# Minibinder design against a Rhodobacterales DUF302 protein

The target is a DUF302 domain-containing protein from Rhodobacterales, possibly a single domain of a longer chain.

Target sequence: MAEHHGQHGGNGMMHDEMNMPMLNGKNTTQDEVDDLRALFTNHLDITRSVEMLPNGIRTVTETENAALRDALVSHVSVMITRVDAGDDPEIPIQSLMLTPIFEGGNTITTEINPTEMGVEVIQTSTDPKVVEALQKHANEVSDLAARGMDAVHEQMMSRSH

The binding site combines helical surface with neighbouring strands and loops. A 77-residue minibinder meets it mainly through two helices.

Starting binder: QEEKDKEEEEIIEAHLVLLKKMLKKIQKEKKITEDDLRFVRILLRYIFKNPSKTEIKKKLKKEAEEIEAEIKKIKIQ

Binder helix 1 runs from target Thr29, past the target helix carrying Ser74 to Thr81, to Asn113 and Pro114. Binder helix 2 lies against target Asp70, Val73 and the stretch from Ile112 to Val119.

All structures and outcomes here are computed predictions, with no experimental affinity data behind them. Each variant makes one change to the template, meaning the best design so far, and is compared with it.

## p.Arg38Glu

Within the binder, p.Arg38Glu is predicted to increase affinity for the target. In helix 2, Arg38 donates a hydrogen bond to the backbone of target Glu116. Glutamate gives this up and forms a salt bridge with target Arg69, so a negative charge probably suits this spot better. The change enters the template.

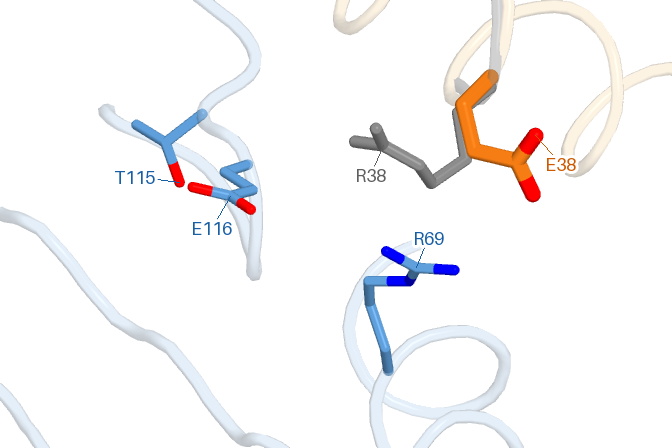
Close-up of p.Arg38Glu with the old side chain in gray, the new one in orange, and target Arg69, Thr115 and Glu116 in blue. Only one of the repeated predictions is pictured each time, with dashes for its possible hydrogen bonds; the text follows the consensus of the predictions, so the two can differ.

## p.Met22Ile

Should p.Met22Ile be adopted, the target is expected to be held far more weakly. Met22 in helix 1 rests against target Pro114, whereas the variant has no reliable docked model. Isoleucine is also hydrophobic, but it is shorter and branches near the backbone, which may spoil the fit. Met22 stays.

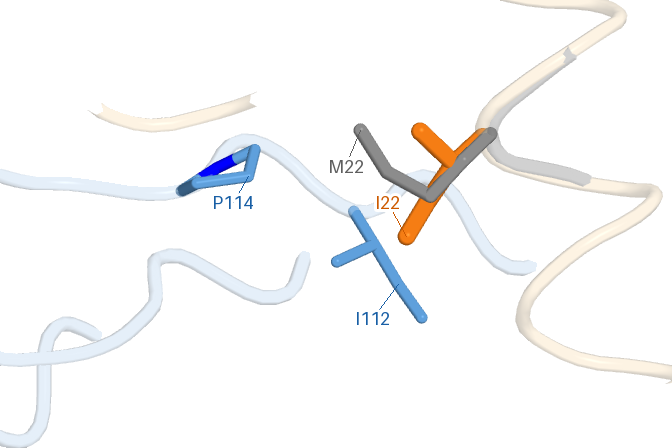
p.Met22Ile laid onto the earlier design's pose, with target Ile112 and Pro114.

## p.Glu8Tyr

For p.Glu8Tyr, the predicted outcome is a large loss of affinity. Glu8 in helix 1 makes no lasting contact with the target, yet tyrosine here leaves the binder's placement uncertain. The contacts do not explain this, and the template keeps Glu8.

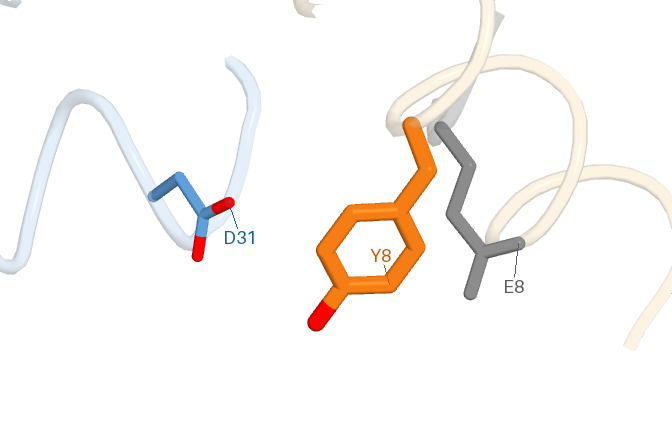
p.Glu8Tyr, shown with target Asp31.

## p.Ile42Asn

The prediction flags p.Ile42Asn for a possible large affinity loss. Ile42 in helix 2 packs against target Asp70 and Val73, and with asparagine no dependable complex emerges. A polar amide is probably a poor substitute for hydrocarbon beside the valine. Ile42 is retained.

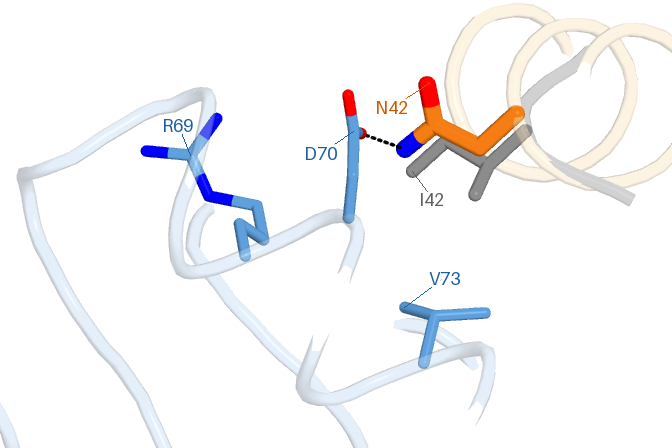
p.Ile42Asn beside target Arg69, Asp70 and Val73.

## p.Glu29Lys

The p.Glu29Lys change decreases the binder's predicted affinity. Glu29 in helix 1 has no stable partner on the target, and the lysine variant cannot be docked with confidence. Reversing the charge could disturb an already lysine-rich stretch of the binder, but the contacts offer no explanation. The template is unchanged.

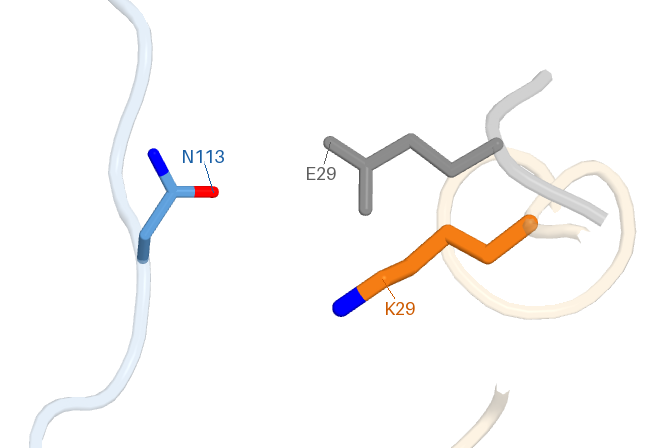
p.Glu29Lys, shown with target Asn113.

## p.Leu43Met

With p.Leu43Met, the modelled hold on the target is much weaker. Leu43 in helix 2 only grazes target Val73 and Ser77, but methionine leaves the binding mode unresolved. Leucine may support the packing around the interface in a way that a more flexible chain cannot. Leu43 stays.

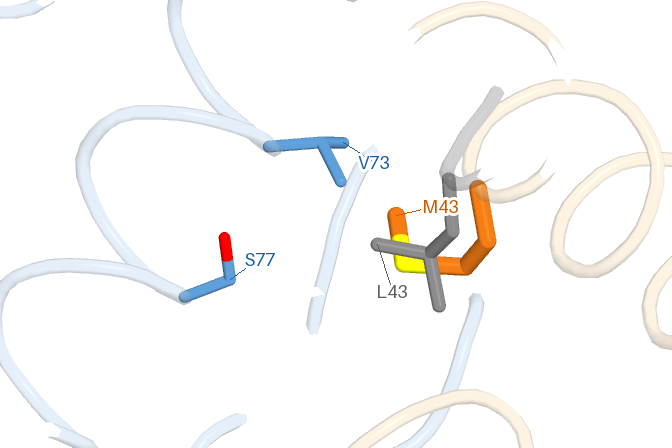
p.Leu43Met near target Val73 and Ser77.

## p.Lys21Asn

The predicted outcome for p.Lys21Asn is a steep drop in affinity. Lys21 in helix 1 sits just within reach of target Ile80, Asp84 and Thr110, and the variant finds no convincing position on the target. Asparagine lacks lysine's long hydrocarbon stem and is less suited to helices, either of which could matter. The change is dropped.

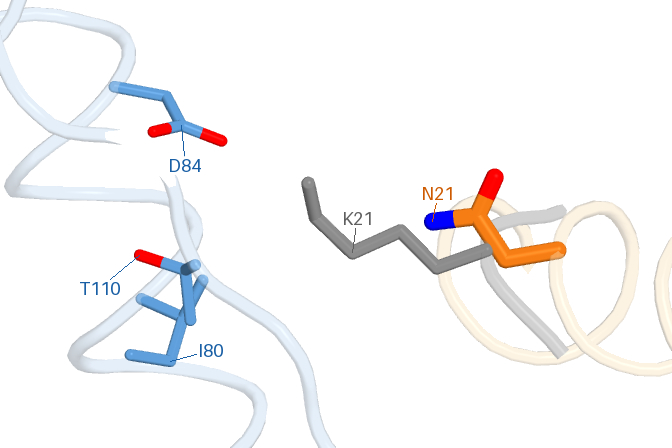
p.Lys21Asn with target Ile80, Asp84 and Thr110.

## p.His15Asn

The flag on p.His15Asn is a possible large loss of computed affinity. His15 in helix 1 hydrogen-bonds to target Ser74 and packs against both Ser74 and Ser77. The variant gives no trustworthy complex. Asparagine can also form hydrogen bonds, but probably lacks the ring's reach and packing surface. His15 remains.

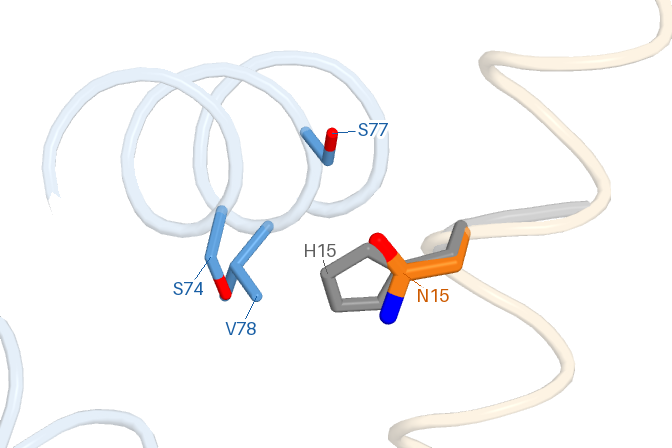
p.His15Asn laid onto the earlier design's pose, with target Ser74, Ser77 and Val78.

## p.Lys21Met

Within the binder, p.Lys21Met raises the predicted affinity. Lysine only skims target Ile80, Asp84 and Thr110, while methionine packs against the strand residues Thr110 and Ile112. Read alongside the asparagine result, this suggests that the position needs a long chain and does better with a nonpolar tip. Met21 joins Glu38 in the template.

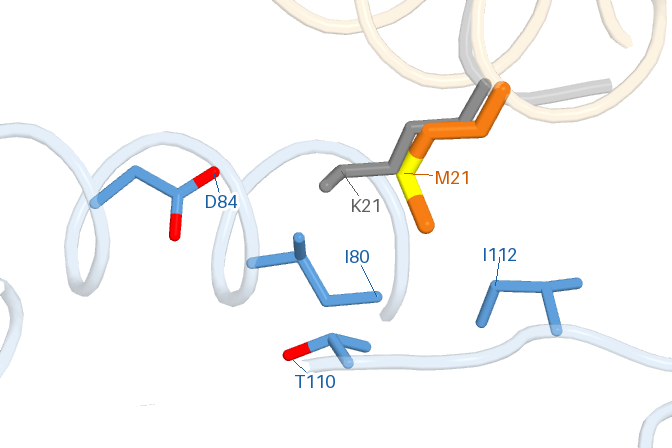
p.Lys21Met among target Ile80, Asp84, Thr110 and Ile112.

## p.His15Ile

Should p.His15Ile be adopted, binding is predicted to be far weaker. Isoleucine cannot supply histidine's hydrogen bond to target Ser74, and the docking becomes unreliable. Since neither a small polar residue nor a hydrophobic one substitutes, this spot seems to need both the shape and the polarity of the ring. His15 is kept.

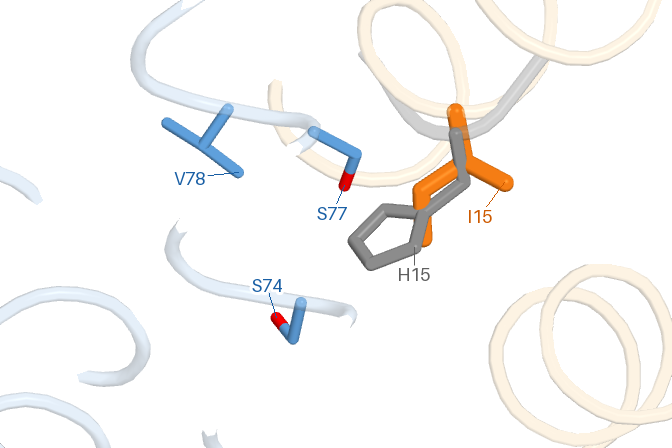
p.His15Ile beside target Ser74, Ser77 and Val78.

## p.Glu7Phe

For p.Glu7Phe, the computed outcome is a large loss of affinity. In the template, Glu7 of helix 1 lies against target Thr29 and hydrogen-bonds to the backbone of Gln30. Phenylalanine cannot accept that bond, which may be why the variant has no well-defined placement. Glu7 stays.

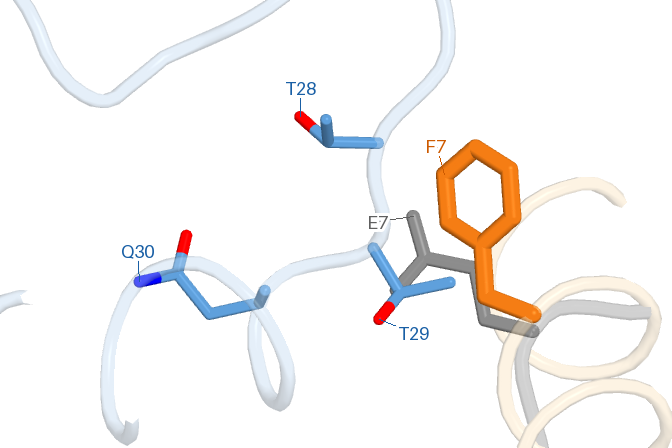
p.Glu7Phe with target Thr28, Thr29 and Gln30.

## p.Lys49Leu

The model flags p.Lys49Leu for a possible affinity loss. Lys49, in the loop after helix 2, forms a salt bridge with target Asp31, whereas leucine makes no persistent contact. The backbone hydrogen bond from binder Ala14 to target Thr81 also disappears, as does the packing of binder Ile42 on target Arg69. The charge pair probably helps seat the binder, and Lys49 remains.

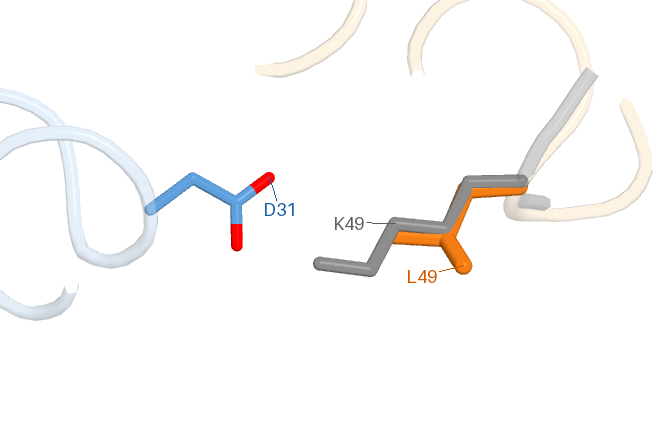
p.Lys49Leu, shown with target Asp31.

## p.Phe39Tyr

The p.Phe39Tyr change greatly decreases predicted affinity. Phe39 in helix 2 sits in a hydrophobic pocket made of target Val73, Ile112, Pro114 and Val119. With tyrosine, the complex is no longer modelled with confidence. The added hydroxyl is probably costly to bury among these nonpolar side chains. Phe39 is retained.

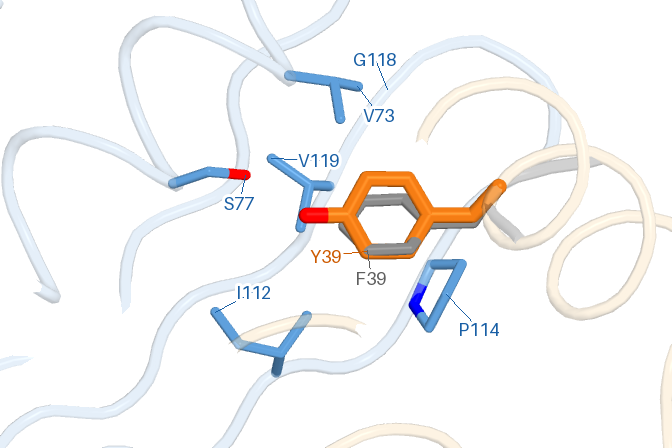
p.Phe39Tyr laid onto the earlier design's pose, with target Val73, Ser77, Ile112, Pro114 and Val119.

## p.Ala14Val

With p.Ala14Val, the target is expected to be held much less tightly. Ala14 in helix 1 packs against target Val78 and Thr81 and makes a backbone hydrogen bond to Thr81. Valine touches both and adds Ser77, but loses the bond. Binder His15 also loses its packing on target Ser77, and binder Leu18 its packing on target Ile80. The extra bulk appears to wedge the helices apart, so Ala14 stays.

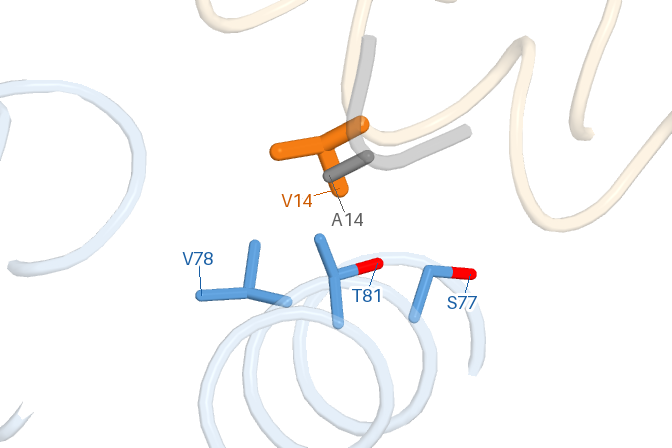
p.Ala14Val against target Ser77, Val78 and Thr81.

## p.Leu18Glu

The predicted outcome for p.Leu18Glu is a severe loss of affinity. Leu18 in helix 1 covers target Ser77 and Ile80, and the glutamate variant yields no credible docking. Burying a carboxylate here would likely strip it of water without offering a countercharge. The template keeps Leu18.

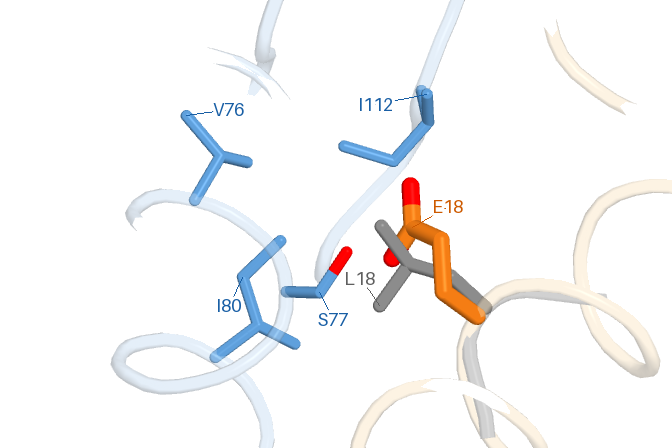
p.Leu18Glu laid onto the earlier design's pose, with target Val76, Ser77, Ile80 and Ile112.

## p.Phe39Leu

The prediction flags p.Phe39Leu for a possible large drop in affinity. Leucine keeps the position nonpolar, yet the packing on target Val73, Ile112, Pro114 and Val119 gives way to an uncertain binding mode. Together with the tyrosine result, this suggests a pocket that needs a full ring without a polar substituent. Phe39 remains.

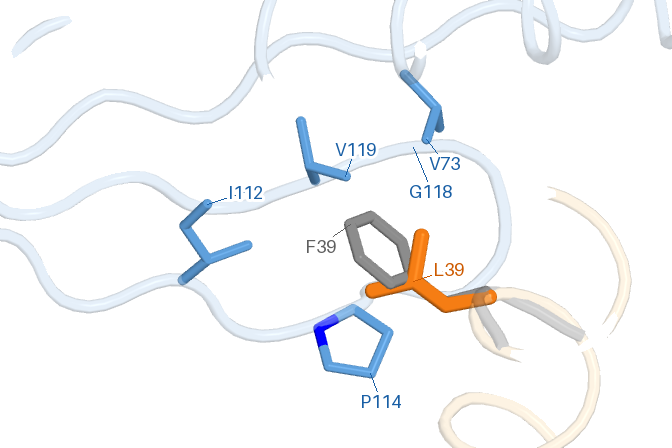
p.Phe39Leu with target Val73, Ile112, Pro114, Gly118 and Val119.

## p.Glu10Phe

Within the binder, p.Glu10Phe greatly increases predicted affinity. Glu10 in helix 1 only brushes target Thr29, while phenylalanine packs against Thr29, Val78 and Arg82. The ring plausibly covers nonpolar surface that glutamate leaves unused, including the hydrocarbon stem of the arginine. The gain comes even though binder His15 stops packing on target Ser77 and binder Ile42 on target Arg69. Phe10 enters the template.

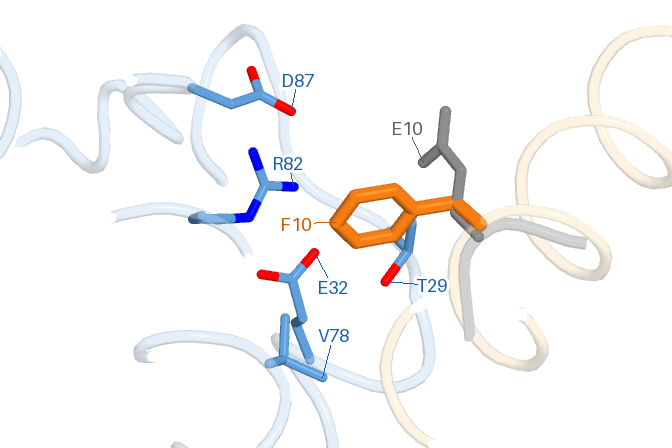
p.Glu10Phe among target Thr29, Glu32, Val78, Arg82 and Asp87.

## p.Phe39Tyr with Phe10 present

Should p.Phe39Tyr be adopted on this template, the target is predicted to be held more weakly. This time the binder stays docked, and tyrosine touches the same target residues as phenylalanine: Val73, Ile112, Pro114 and Val119. Phe10 may steady the complex enough to accommodate the hydroxyl, although burying it probably still carries a cost. Phe39 is kept.

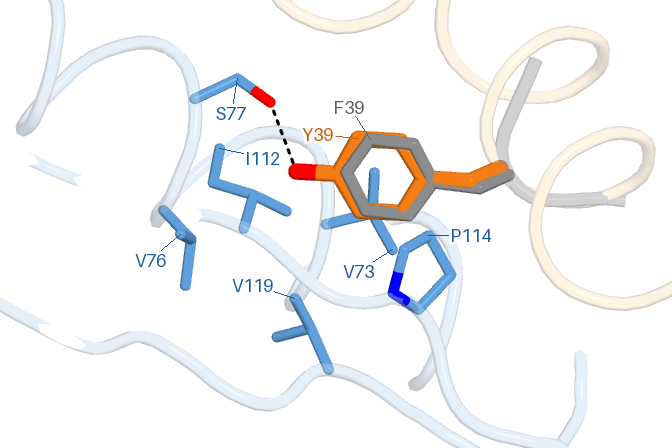
p.Phe39Tyr with target Val73, Val76, Ser77, Ile112, Pro114 and Val119.

## p.Glu8Tyr with Phe10 present

For p.Glu8Tyr on this template, the predicted outcome is a loss of affinity. The penalty is milder than before, and neither glutamate nor tyrosine makes lasting contact with the target. The interface again offers no explanation, though an exposed glutamate may simply suit the binder's helix better. Glu8 stays.

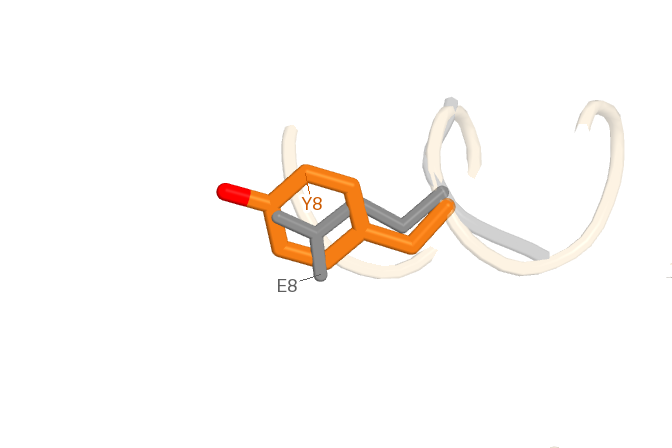
Close-up of p.Glu8Tyr, with no target residue near enough to be drawn.

## The resulting design

The best design carries p.Glu10Phe, p.Lys21Met and p.Arg38Glu. Its predicted binding is far better than that of the starting design, and its interface is modelled with confidence.

Final binder: QEEKDKEEEFIIEAHLVLLKMMLKKIQKEKKITEDDLEFVRILLRYIFKNPSKTEIKKKLKKEAEEIEAEIKKIKIQ

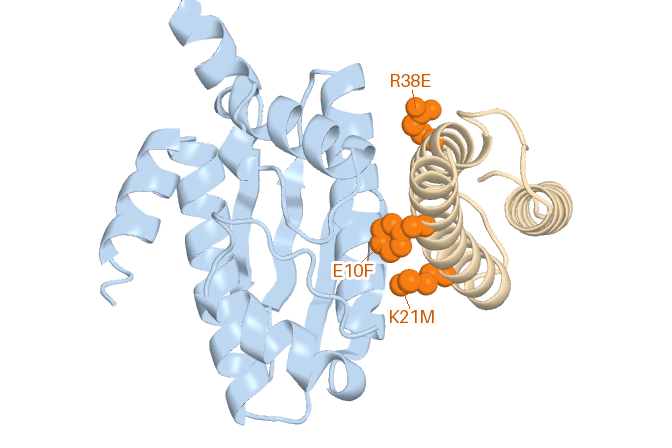
The whole final complex, with the target in pale blue, the binder in pale orange and the side chains that differ from the start as orange spheres.

## What this target wants from a binder

The predictions favor a closely fitted hydrophobic core. Binder Phe39 fills the pocket of target Val73, Ile112, Pro114 and Val119, and binder Leu18, Met22 and Ile42 pack around it. They also favor nonpolar side chains at positions that otherwise only graze the target: an aromatic ring at binder position 10, against target Thr29, Val78 and Arg82, and a long chain at position 21, against target Thr110.

Along the target helix, the models prefer a small residue at binder position 14 and histidine at position 15, bonded to target Ser74. At the rim they favor complementary polar groups: binder Glu38 with target Arg69, binder Lys49 with target Asp31, and binder Glu7 with the target Gln30 backbone. Binder Arg45 also pairs with target Asp70, though no variant tests it.

The predictions disfavor polar groups in the core, extra bulk at position 14, and hydrophobic replacements for side chains that make hydrogen bonds or salt bridges. Even conservative swaps at binder positions 22, 39 and 43 lower predicted affinity, and the results at Glu8 and Glu29 warn against assuming that a residue without target contacts is free to change.